Side-chain replacements in an antibody against bacterial ribonuclease P protein

The target was the protein component of bacterial ribonuclease P, the enzyme that trims the 5′ ends of precursor tRNAs. Its site was rich in arginine and combined a set of β-strands, with both polar and hydrophobic side chains, and a helix near the C-terminus.

Target sequence: MLLVSTIKSSREIDAVFRSAQRSAQPSVIVLASRTPDGRGPEGRVAFVAGKKTGNAVRRNRSKRVLREAVRRTGGPWGGYDIVVIARANTHSATPEGLDHELRRALARLGVAGEPA

Starting antibody Fv: VH: EVKLVESGGGLVKPGGSLKLSCAASGFTFSKYLMSWVRQTPEKRLEWVATINQNGELNYSLDSVKGRFTFFRDNARNTLYLQMSSLRSEDTAMYFCSRIDKLENTYYWGQGTLVTVSS VL: DVLMTQTPLSLPVGLGDQASISCRSSQSLDYDGVPSYVEWYLQKPGQSPKLLIYKTSNRASGVPDRFSGSGSGTDFTLKISRVEAEDLGVYYCFQGFEDPDTFGGGTKLEIK

Predicted structure:
């Protein structure tokens, strides 16, 4: 079972936002950057749900829904650090819709990691 | 150096068919997403399709769905567009494109002209 | 779809003059502190479009420093500080943030 790490330091979060390329889909925003040297080849995925997604319950549901979409689409992706950001309607998107949006966003960003 | 060469364009009547090809060289073709972009006579640019490394269609323009088929042959380093049921609004210069947003490298072919006219 | 509106559609300038091209998106390209990115392309006569600016303000490889990009939200600008003859062509803004990808309608730069 792959563990999805949560970015916990504000310094790491800022570094991702400064270096990441991004793509927005109707129900999800994806940020991607290359994994920094010295951390090994495994990719990381972090999940973000801001206050625009709702209360704590809705934010947690949005993160869970996104985590499952990443699992179904084969993440983490080797060589890439990925941040998946919930939008206001993430909690109510269908699994098929989220998977399509996630694949499209990764394709537009050129993420070429091997599937798990 | 990256090189993309489109071919297969021509004059065709409405309802007709054409097959476009894009020969790629200078990079490992199978590692990259490939796209078709078209430019109308009015110089508008439209993103037509994106095809991933495995030949799956990740995006296509709604107005061409059901009429255009997109595929690639990684062994021959060639991207294809099969067009059918062509309409006058499909008249455009069709470009093959390799886009890598993480490296900020964007390469376009020279284009091949498709003219749909009675 | 995000509509990208460029102004002006045609821009006659003298050699050595400054040129400014505006691109406005139909919706904000910012989201929850995630910065917006617009690209600019130049299509010279008889050529395919080539990347000029990425991430709103970064020059692509080989692009002279007389080109600069700026903007955020819905308003984006490309400036050329001293227009040269090789700058002639059609300039397109582009957003790849919201799906589907969309181009502006183009701005033709011509020498007066």
């Amino acid at each position: 079972m792959l563990l999805v790490s949560t970015i916990k330091s504000s310094r790491e979060i800022d570094a991702v936002f400064r270096s990441a390329q991004r793509s927005a889909q109707p129900s999800v925003i994806v940020l991607a950057s290359r994994t920094p040297d010295g951390r090994g080849p495994e990719g990381r995925v972090a999940f973000v749900a801001g206050k625009k997604t709702g209360n704590a319950v809705r934010r947690n549901r949005s993160k869970r829904v996104l985590r499952e979409a990443v699992r179904r689409t084969g993440g983490p992706w080797g060589g890439y650090d990925i941040v998946v950001i919930a939008r206001a309607n993430t909690h109510s998107a269908t699994p098929e819709g989220l998977d399509h949006e996630l694949r499209r966003a990764l394709a537009r960003l050129g993420v070429a990691g091997e599937p798990a | 150096e990256v090189k993309l060469v489109e071919s297969g364009g021509g004059l065709v009547k409405p309802g007709g068919s054409l097959k476009l090809s894009c020969a790629a060289s200078g990079f490992t073709f199978s590692k990259y997403l490939m796209s078709w972009v078209r430019q109308t006579p009015e110089k508008r640019l439209e993103w037509v399709a994106t095809i991933n490394q495995n030949g799956e269609l990740n995006y296509s323009l709604d107005s061409v769905k059901g009429r255009f088929t997109f595929f690639r042959d990684n062994a021959r380093n060639t991207l294809y567009l099969q067009m059918s049921s062509l309409r006058s609004e499909d008249t455009a210069m069709y470009f093959c494109s390799r886009i890598d947003k993480l490296e900020n490298t964007y390469y376009w072919g020279q284009g091949t002209l498709v003219t749909v006219s009675s | 779809d995000v509509l990208m509106t460029q102004t002006p559609l045609s821009l006659p300038v003298g050699l050595g003059d400054q040129a400014s091209i505006s691109c406005r998106s139909s919706q904000s390209l910012d989201y929850d502190g995630v910065p917006s990115y617009v690209e600019w392309y130049l299509q010279k006569p008889g050529q395919s479009p080539k990347l000029l600016i990425y991430k709103t303000s970064n020059r692509a490889s080989g692009v002279p420093d007389r080109f600069s990009g700026s903007g955020s939200g819905t308003d984006f600008t490309l400036k050329i500080s001293r227009v040269e003859a090789e700058d002639l062509g059609v300039y397109y803004c582009f957003q790849g943030f919201e799906d589907p990808d969309t181009f502006g309608g183009g701005t033709k730069l011509e020498i007066k």

Every structure and binding outcome here was computed, and none was measured. Antibody residues carry HC or LC for the heavy or light chain and are numbered sequentially along each chain; residues without a prefix belong to the target. Each trial was made on, and compared with, the best design so far, called the current lead.

Trial 1. LC Asp99Tyr was predicted to bind far more weakly than the starting design. In CDR-L3, the aspartate had packed against the target's helical Arg104 and Arg108 and formed salt bridges with both. The variant could not be placed reliably on the target. A bulky, neutral ring probably made a poor substitute for a carboxylate between two positive charges, and the aspartate stayed.

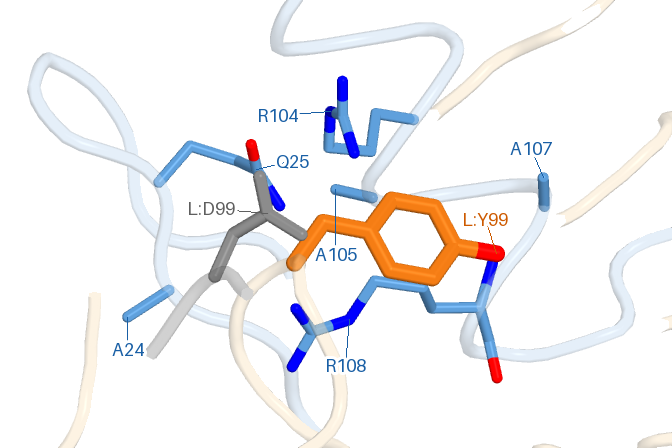
LC Asp99Tyr laid onto the earlier pose near Arg104 and Arg108, with the old side chain gray, the new one orange and target residues blue. Each close-up shows one of several predicted models, with close polar atoms joined by dashes; some don't hold up in repeat predictions, and the text doesn't count them.

Trial 2. With LC Lys55Gln, predicted affinity fell. This CDR-L2 lysine had rested against the target's Gln21, and the glutamine variant gave no dependable model of the complex. The lysine's reach or charge may have mattered, but that single contact did not explain the loss. Lysine was retained.

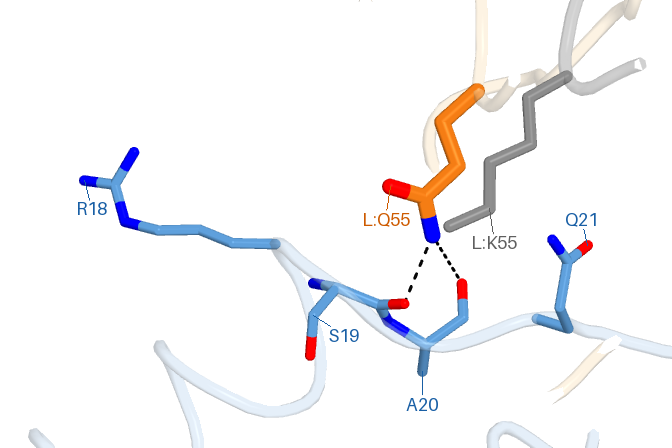
LC Lys55Gln beside target residues Arg18 to Gln21.

Trial 3. LC Phe97Arg was expected to be a weaker binder. The CDR-L3 phenylalanine had lain against Arg22, Ser23, Ala24 and Ile29 on the target's strands, with a backbone-to-backbone hydrogen bond to Ala24. With arginine, the binding geometry was uncertain. A positive charge plausibly suited neither the hydrophobic contacts nor the neighbouring Arg22, and the starting design remained the current lead.

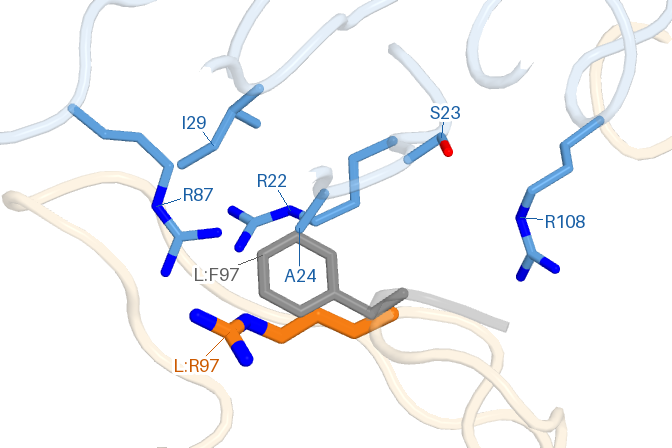
LC Phe97Arg with target Arg22, Ser23, Ala24 and Ile29.

Trial 4. The combination HC Asn58Leu/LC Gly96Ser/LC Glu98His/LC Asp99Glu was predicted to bind more tightly. HC Leu58, in CDR-H2, kept the backbone hydrogen bond to Arg104 and the packing on Ala107, while LC Ser96 kept the backbone bond to Arg108. LC His98 gave up a salt bridge with Arg87 and only grazed Ala24 and Arg108. LC Glu99 still packed against both helical arginines but bridged only Arg104, and LC Val34 lost its packing on Arg22. Leucine may have suited the nonpolar Ala107, but the contacts did not account for the gain, and no single replacement could be credited. All four entered the current lead.

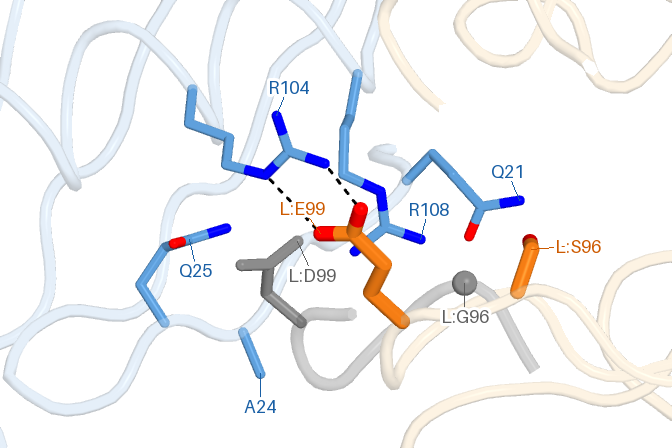
LC Asp99Glu and LC Gly96Ser near target Ala24, Arg104 and Arg108.

Trial 5. For HC Leu102Asp/LC Tyr37Ser/LC Ser96Asn/LC Phe97Arg, predicted affinity dropped sharply. HC Leu102, in CDR-H3, had packed on Ala32, Arg34 and Tyr80, and LC Tyr37, in CDR-L1, had packed on and hydrogen-bonded to Arg22. LC Ser96 and LC Phe97 had made the contacts described above. No trustworthy complex emerged. Putting charges at two hydrophobic contacts was a likely cause, and LC Phe97Arg had already been unfavourable alone, but the four effects could not be separated. The set was dropped.

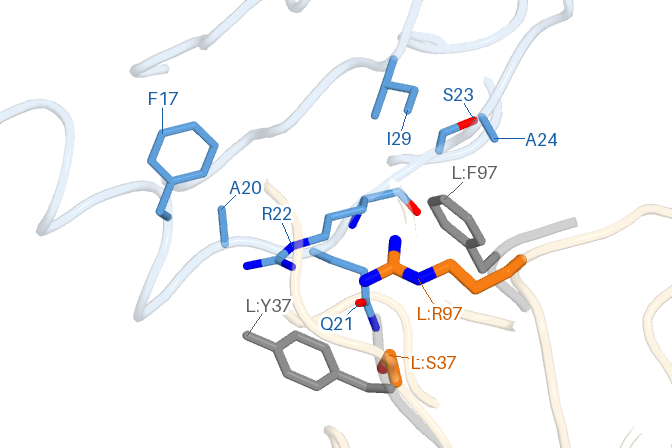
LC Phe97Arg and LC Tyr37Ser laid onto the earlier pose near target Arg22, Ala24 and Ile29.

Trial 6. HC Gln53Glu was expected to be a much weaker binder. The CDR-H2 glutamine had only brushed the target's Gly110 and Ala112, yet the variant had no well-defined placement. Such light contacts did not explain so large an effect. Possibly the carboxylate, which cannot donate hydrogen bonds as an amide can, was unwelcome beside backbone carbonyls. Glutamine stayed.

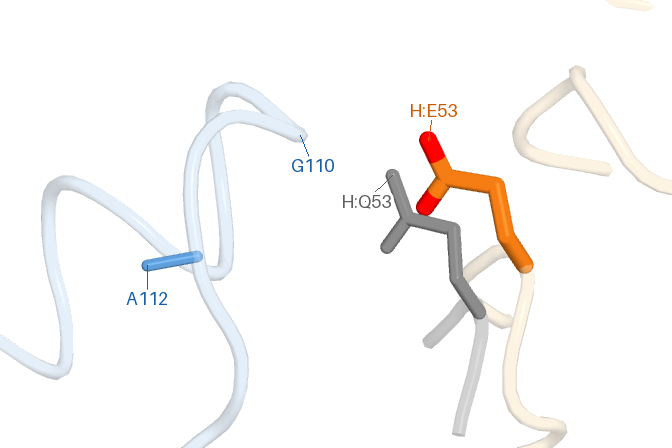
HC Gln53Glu beside target Gly110 and Ala112.

Trial 7. Predicted affinity fell steeply with HC Glu103Trp. This CDR-H3 glutamate had formed a salt bridge with Arg34 on a target strand, and the tryptophan variant could not be modelled convincingly in complex. Losing the charge pair, adding a large ring, or both probably disrupted the fit. The replacement was discarded.

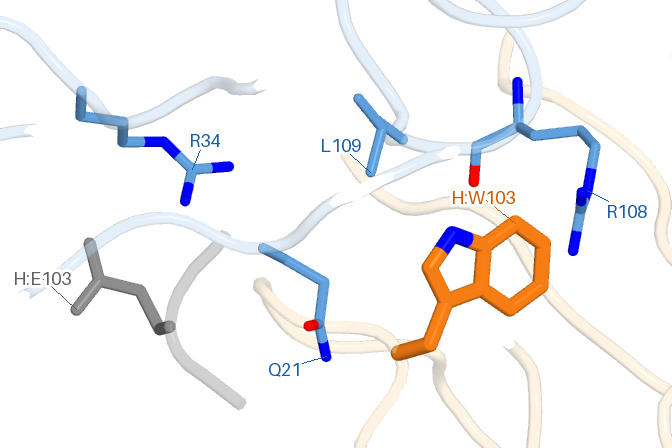
HC Glu103Trp laid onto the earlier pose near target Gln21, Arg34 and Arg108.

Trial 8. LC Pro35Leu left predicted affinity essentially unchanged. Both residues at this CDR-L1 position hydrogen-bonded to Arg22 through their backbone, which probably explained why the side chain could be exchanged. HC Glu103 gained packing on Arg34 without evident benefit, and the current lead kept its proline.

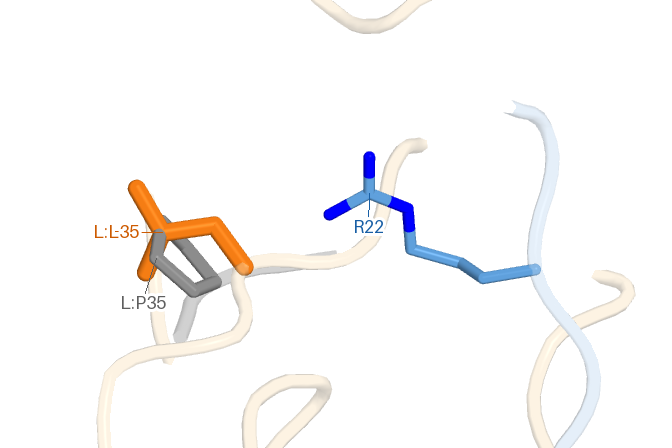
LC Pro35Leu beside target Arg22.

Trial 9. LC Gly33Pro was predicted to bind more tightly. The CDR-L1 glycine had made no consistent contact, whereas proline packed against Phe17 in a target helix. Next door, LC Val34 gained packing on Arg22 and Leu31, and HC Glu103 packed on Arg34. Proline offers a nonpolar ring and restricts the backbone, so it may have both covered the phenylalanine and steadied the loop. This variant became the current lead.

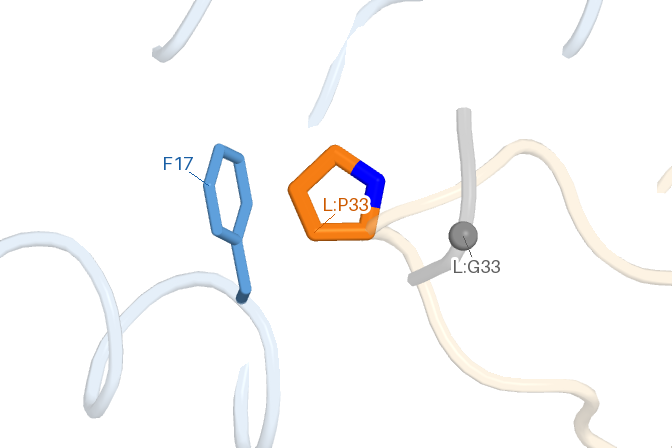
LC Gly33Pro beside target Phe17, with the old binder laid onto the new pose.

Trial 10. With LC Phe97Tyr, the antibody was predicted to bind much more weakly. Tyrosine still lay against Arg22, Ser23 and Ala24, but lost the packing on Ile29 and the backbone bond to Ala24. LC Tyr31 left Ile85, and LC Tyr37 lost its hydrogen bond to the Arg18 backbone. New packing of LC Tyr31 on Ala24 and LC Asp32 on Lys52 did not compensate. The site apparently accommodated even one extra hydroxyl poorly, and phenylalanine stayed.

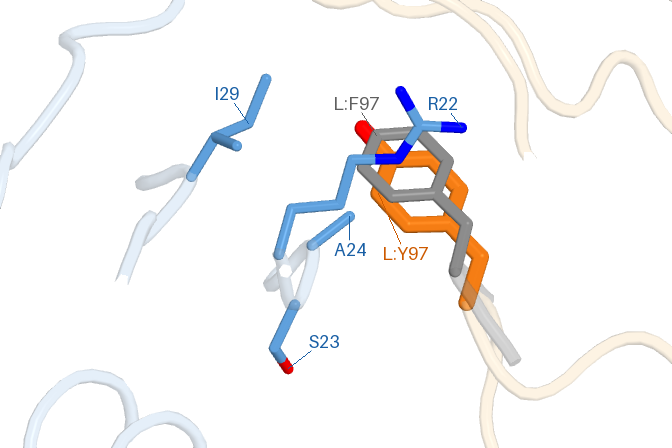
LC Phe97Tyr with target Arg22, Ser23, Ala24 and Ile29.

Trial 11. LC Tyr37Asp was expected to bind about as well as the current lead. Aspartate kept the packing on Arg22 and added a salt bridge to it, but lacked tyrosine's hydrogen bond to the Arg18 backbone. HC Leu102 also lost packing on Gln21, as did LC Tyr31 on Ile85. The new charge pair may simply have offset these losses, and it was not adopted.

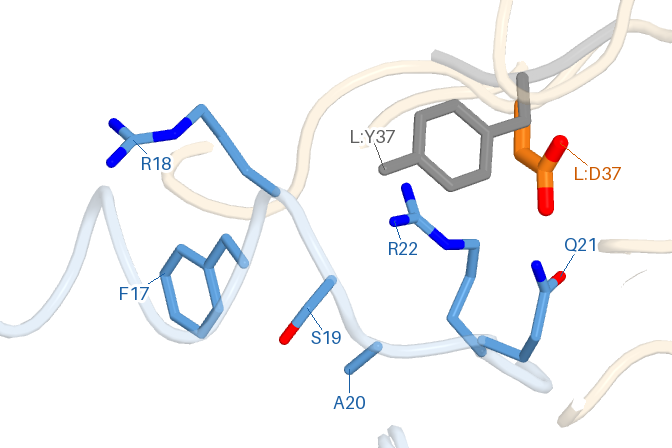
LC Tyr37Asp beside target residues Phe17 to Arg22.

Trial 12. HC Lys31Asp/LC Pro33Phe/LC Tyr37Lys/LC His98Leu was expected to be a far weaker binder. HC position 31, in CDR-H1, made no lasting contact in either form. LC Phe33 kept the contact with Phe17 and also reached Val48 and Gly50, LC Leu98 only skimmed Ala24, and LC Asp32 gained packing on Lys52. LC Lys37 lost tyrosine's hydrogen bond and packing, barely reaching Arg18 and Arg22. Repulsion from those arginines or the loss of proline's rigidity could have contributed, though neither was isolated. None of the four was kept.

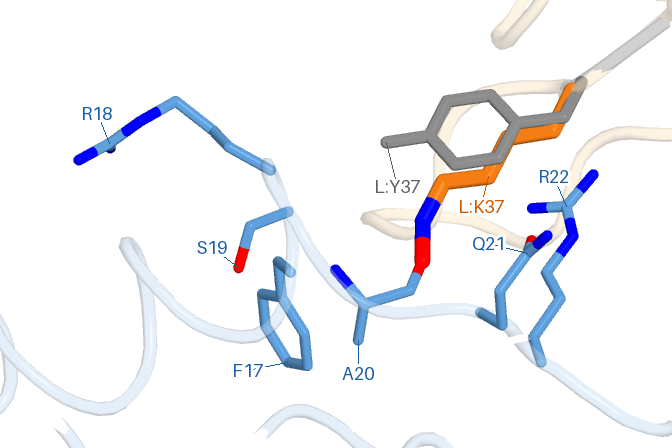
LC Tyr37Lys beside target residues Phe17 to Arg22.

Trial 13. Predicted affinity rose with HC Asn104Tyr. The CDR-H3 asparagine had hydrogen-bonded to the target's Gln21, and tyrosine kept such a bond while also packing against that residue. The ring's added surface probably outweighed two losses elsewhere: the packing of HC Glu103 on Arg34 and a hydrogen bond from LC Lys55 to the Ser19 backbone. The replacement joined the current lead.

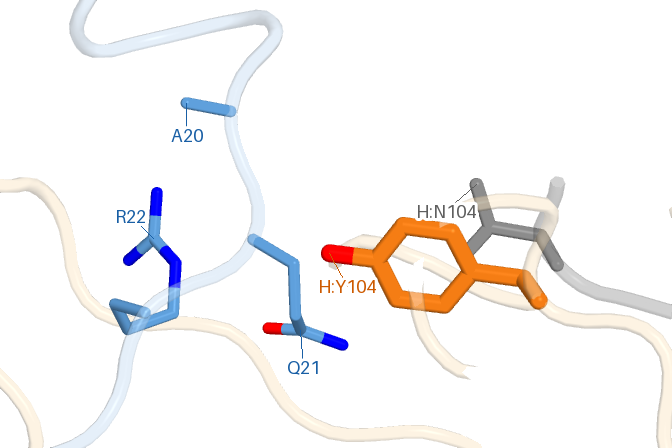
HC Asn104Tyr near target Ala20, Gln21 and Arg22.

Trial 14. LC Tyr37Ser made no appreciable difference to predicted affinity. Serine still packed on Arg22 but lost both the packing on Arg18 and the bond to its backbone, while LC Glu99 gained packing on Arg104. Together with trial 11, this suggested that the ring was dispensable, and that this replacement had not driven the outcome of trial 5. The current lead was unchanged.

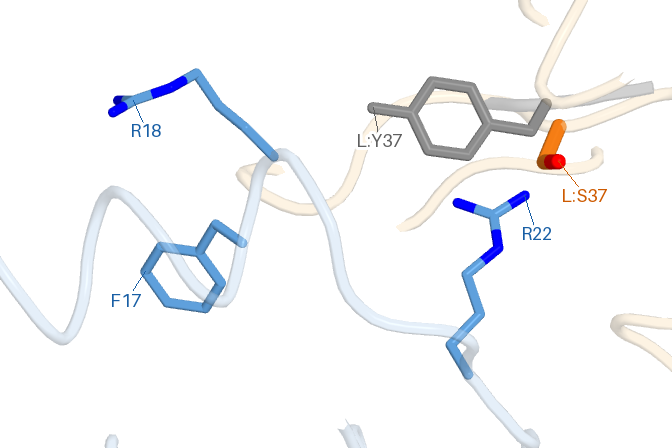
LC Tyr37Ser with target Phe17, Arg18 and Arg22.

Trial 15. LC Phe97Glu was predicted to bind far more weakly. Phenylalanine had again covered Arg22 to Ala24 and Ile29, with its backbone bonded to Ala24, and glutamate left the complex without a credible arrangement. Since a positive charge, a negative charge and an added hydroxyl had all been unfavourable, this spot seemed to require a nonpolar group despite the arginine beside it. Phenylalanine was retained.

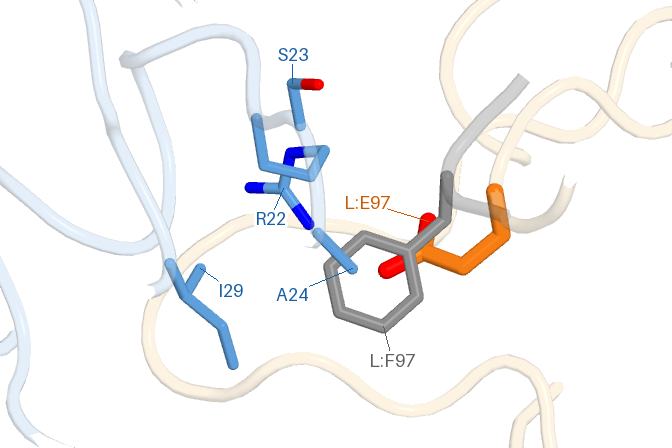
LC Phe97Glu laid onto the earlier pose near target Arg22, Ser23, Ala24 and Ile29.

The best design overall came from trial 13 and carried HC Asn58Leu/HC Asn104Tyr/LC Gly33Pro/LC Gly96Ser/LC Glu98His/LC Asp99Glu. It was predicted to bind far more tightly than the starting antibody, and its interface was modelled with confidence.

Final sequence: VH: EVKLVESGGGLVKPGGSLKLSCAASGFTFSKYLMSWVRQTPEKRLEWVATINQNGELLYSLDSVKGRFTFFRDNARNTLYLQMSSLRSEDTAMYFCSRIDKLEYTYYWGQGTLVTVSS VL: DVLMTQTPLSLPVGLGDQASISCRSSQSLDYDPVPSYVEWYLQKPGQSPKLLIYKTSNRASGVPDRFSGSGSGTDFTLKISRVEAEDLGVYYCFQSFHEPDTFGGGTKLEIK

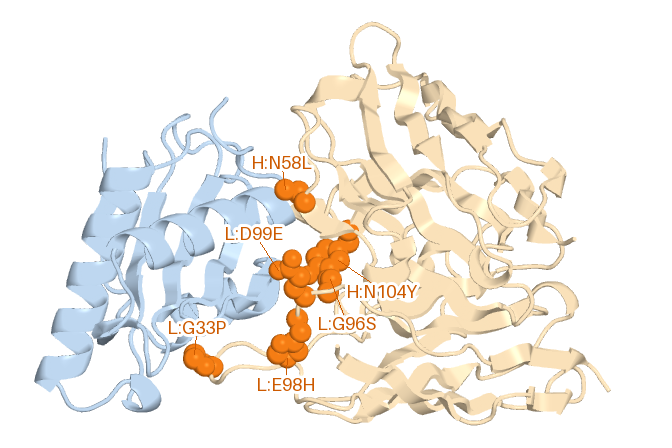
The whole final complex, with the target pale blue, the antibody pale orange and side chains that differ from the start as orange spheres.

On this target, the predictions favoured acidic side chains facing particular arginines: HC Glu103 at Arg34, and aspartate or glutamate at LC position 99 beside Arg104 and Arg108. In the final model, HC Asp100 and LC Asp101 added salt bridges to Arg34 and Arg108 respectively, though neither was varied. Nonpolar packing mattered too, with LC Phe97 on Ala24 and Ile29, LC Pro33 on Phe17, and HC Tyr104 both packing on and bonding to Gln21. HC Leu102 covered Ala32 and Tyr80 but was never replaced alone. HC Gln53 and LC Lys55, which in the final model bonded to the backbones of Gly110 and Arg18 respectively, were best left unchanged. LC position 35 tolerated leucine, and LC position 37 tolerated aspartate or serine. The predictions argued against trading the salt-bridging acids for aromatics, making LC position 97 polar or charged, and assuming that an extra carboxylate would help simply because the site was basic.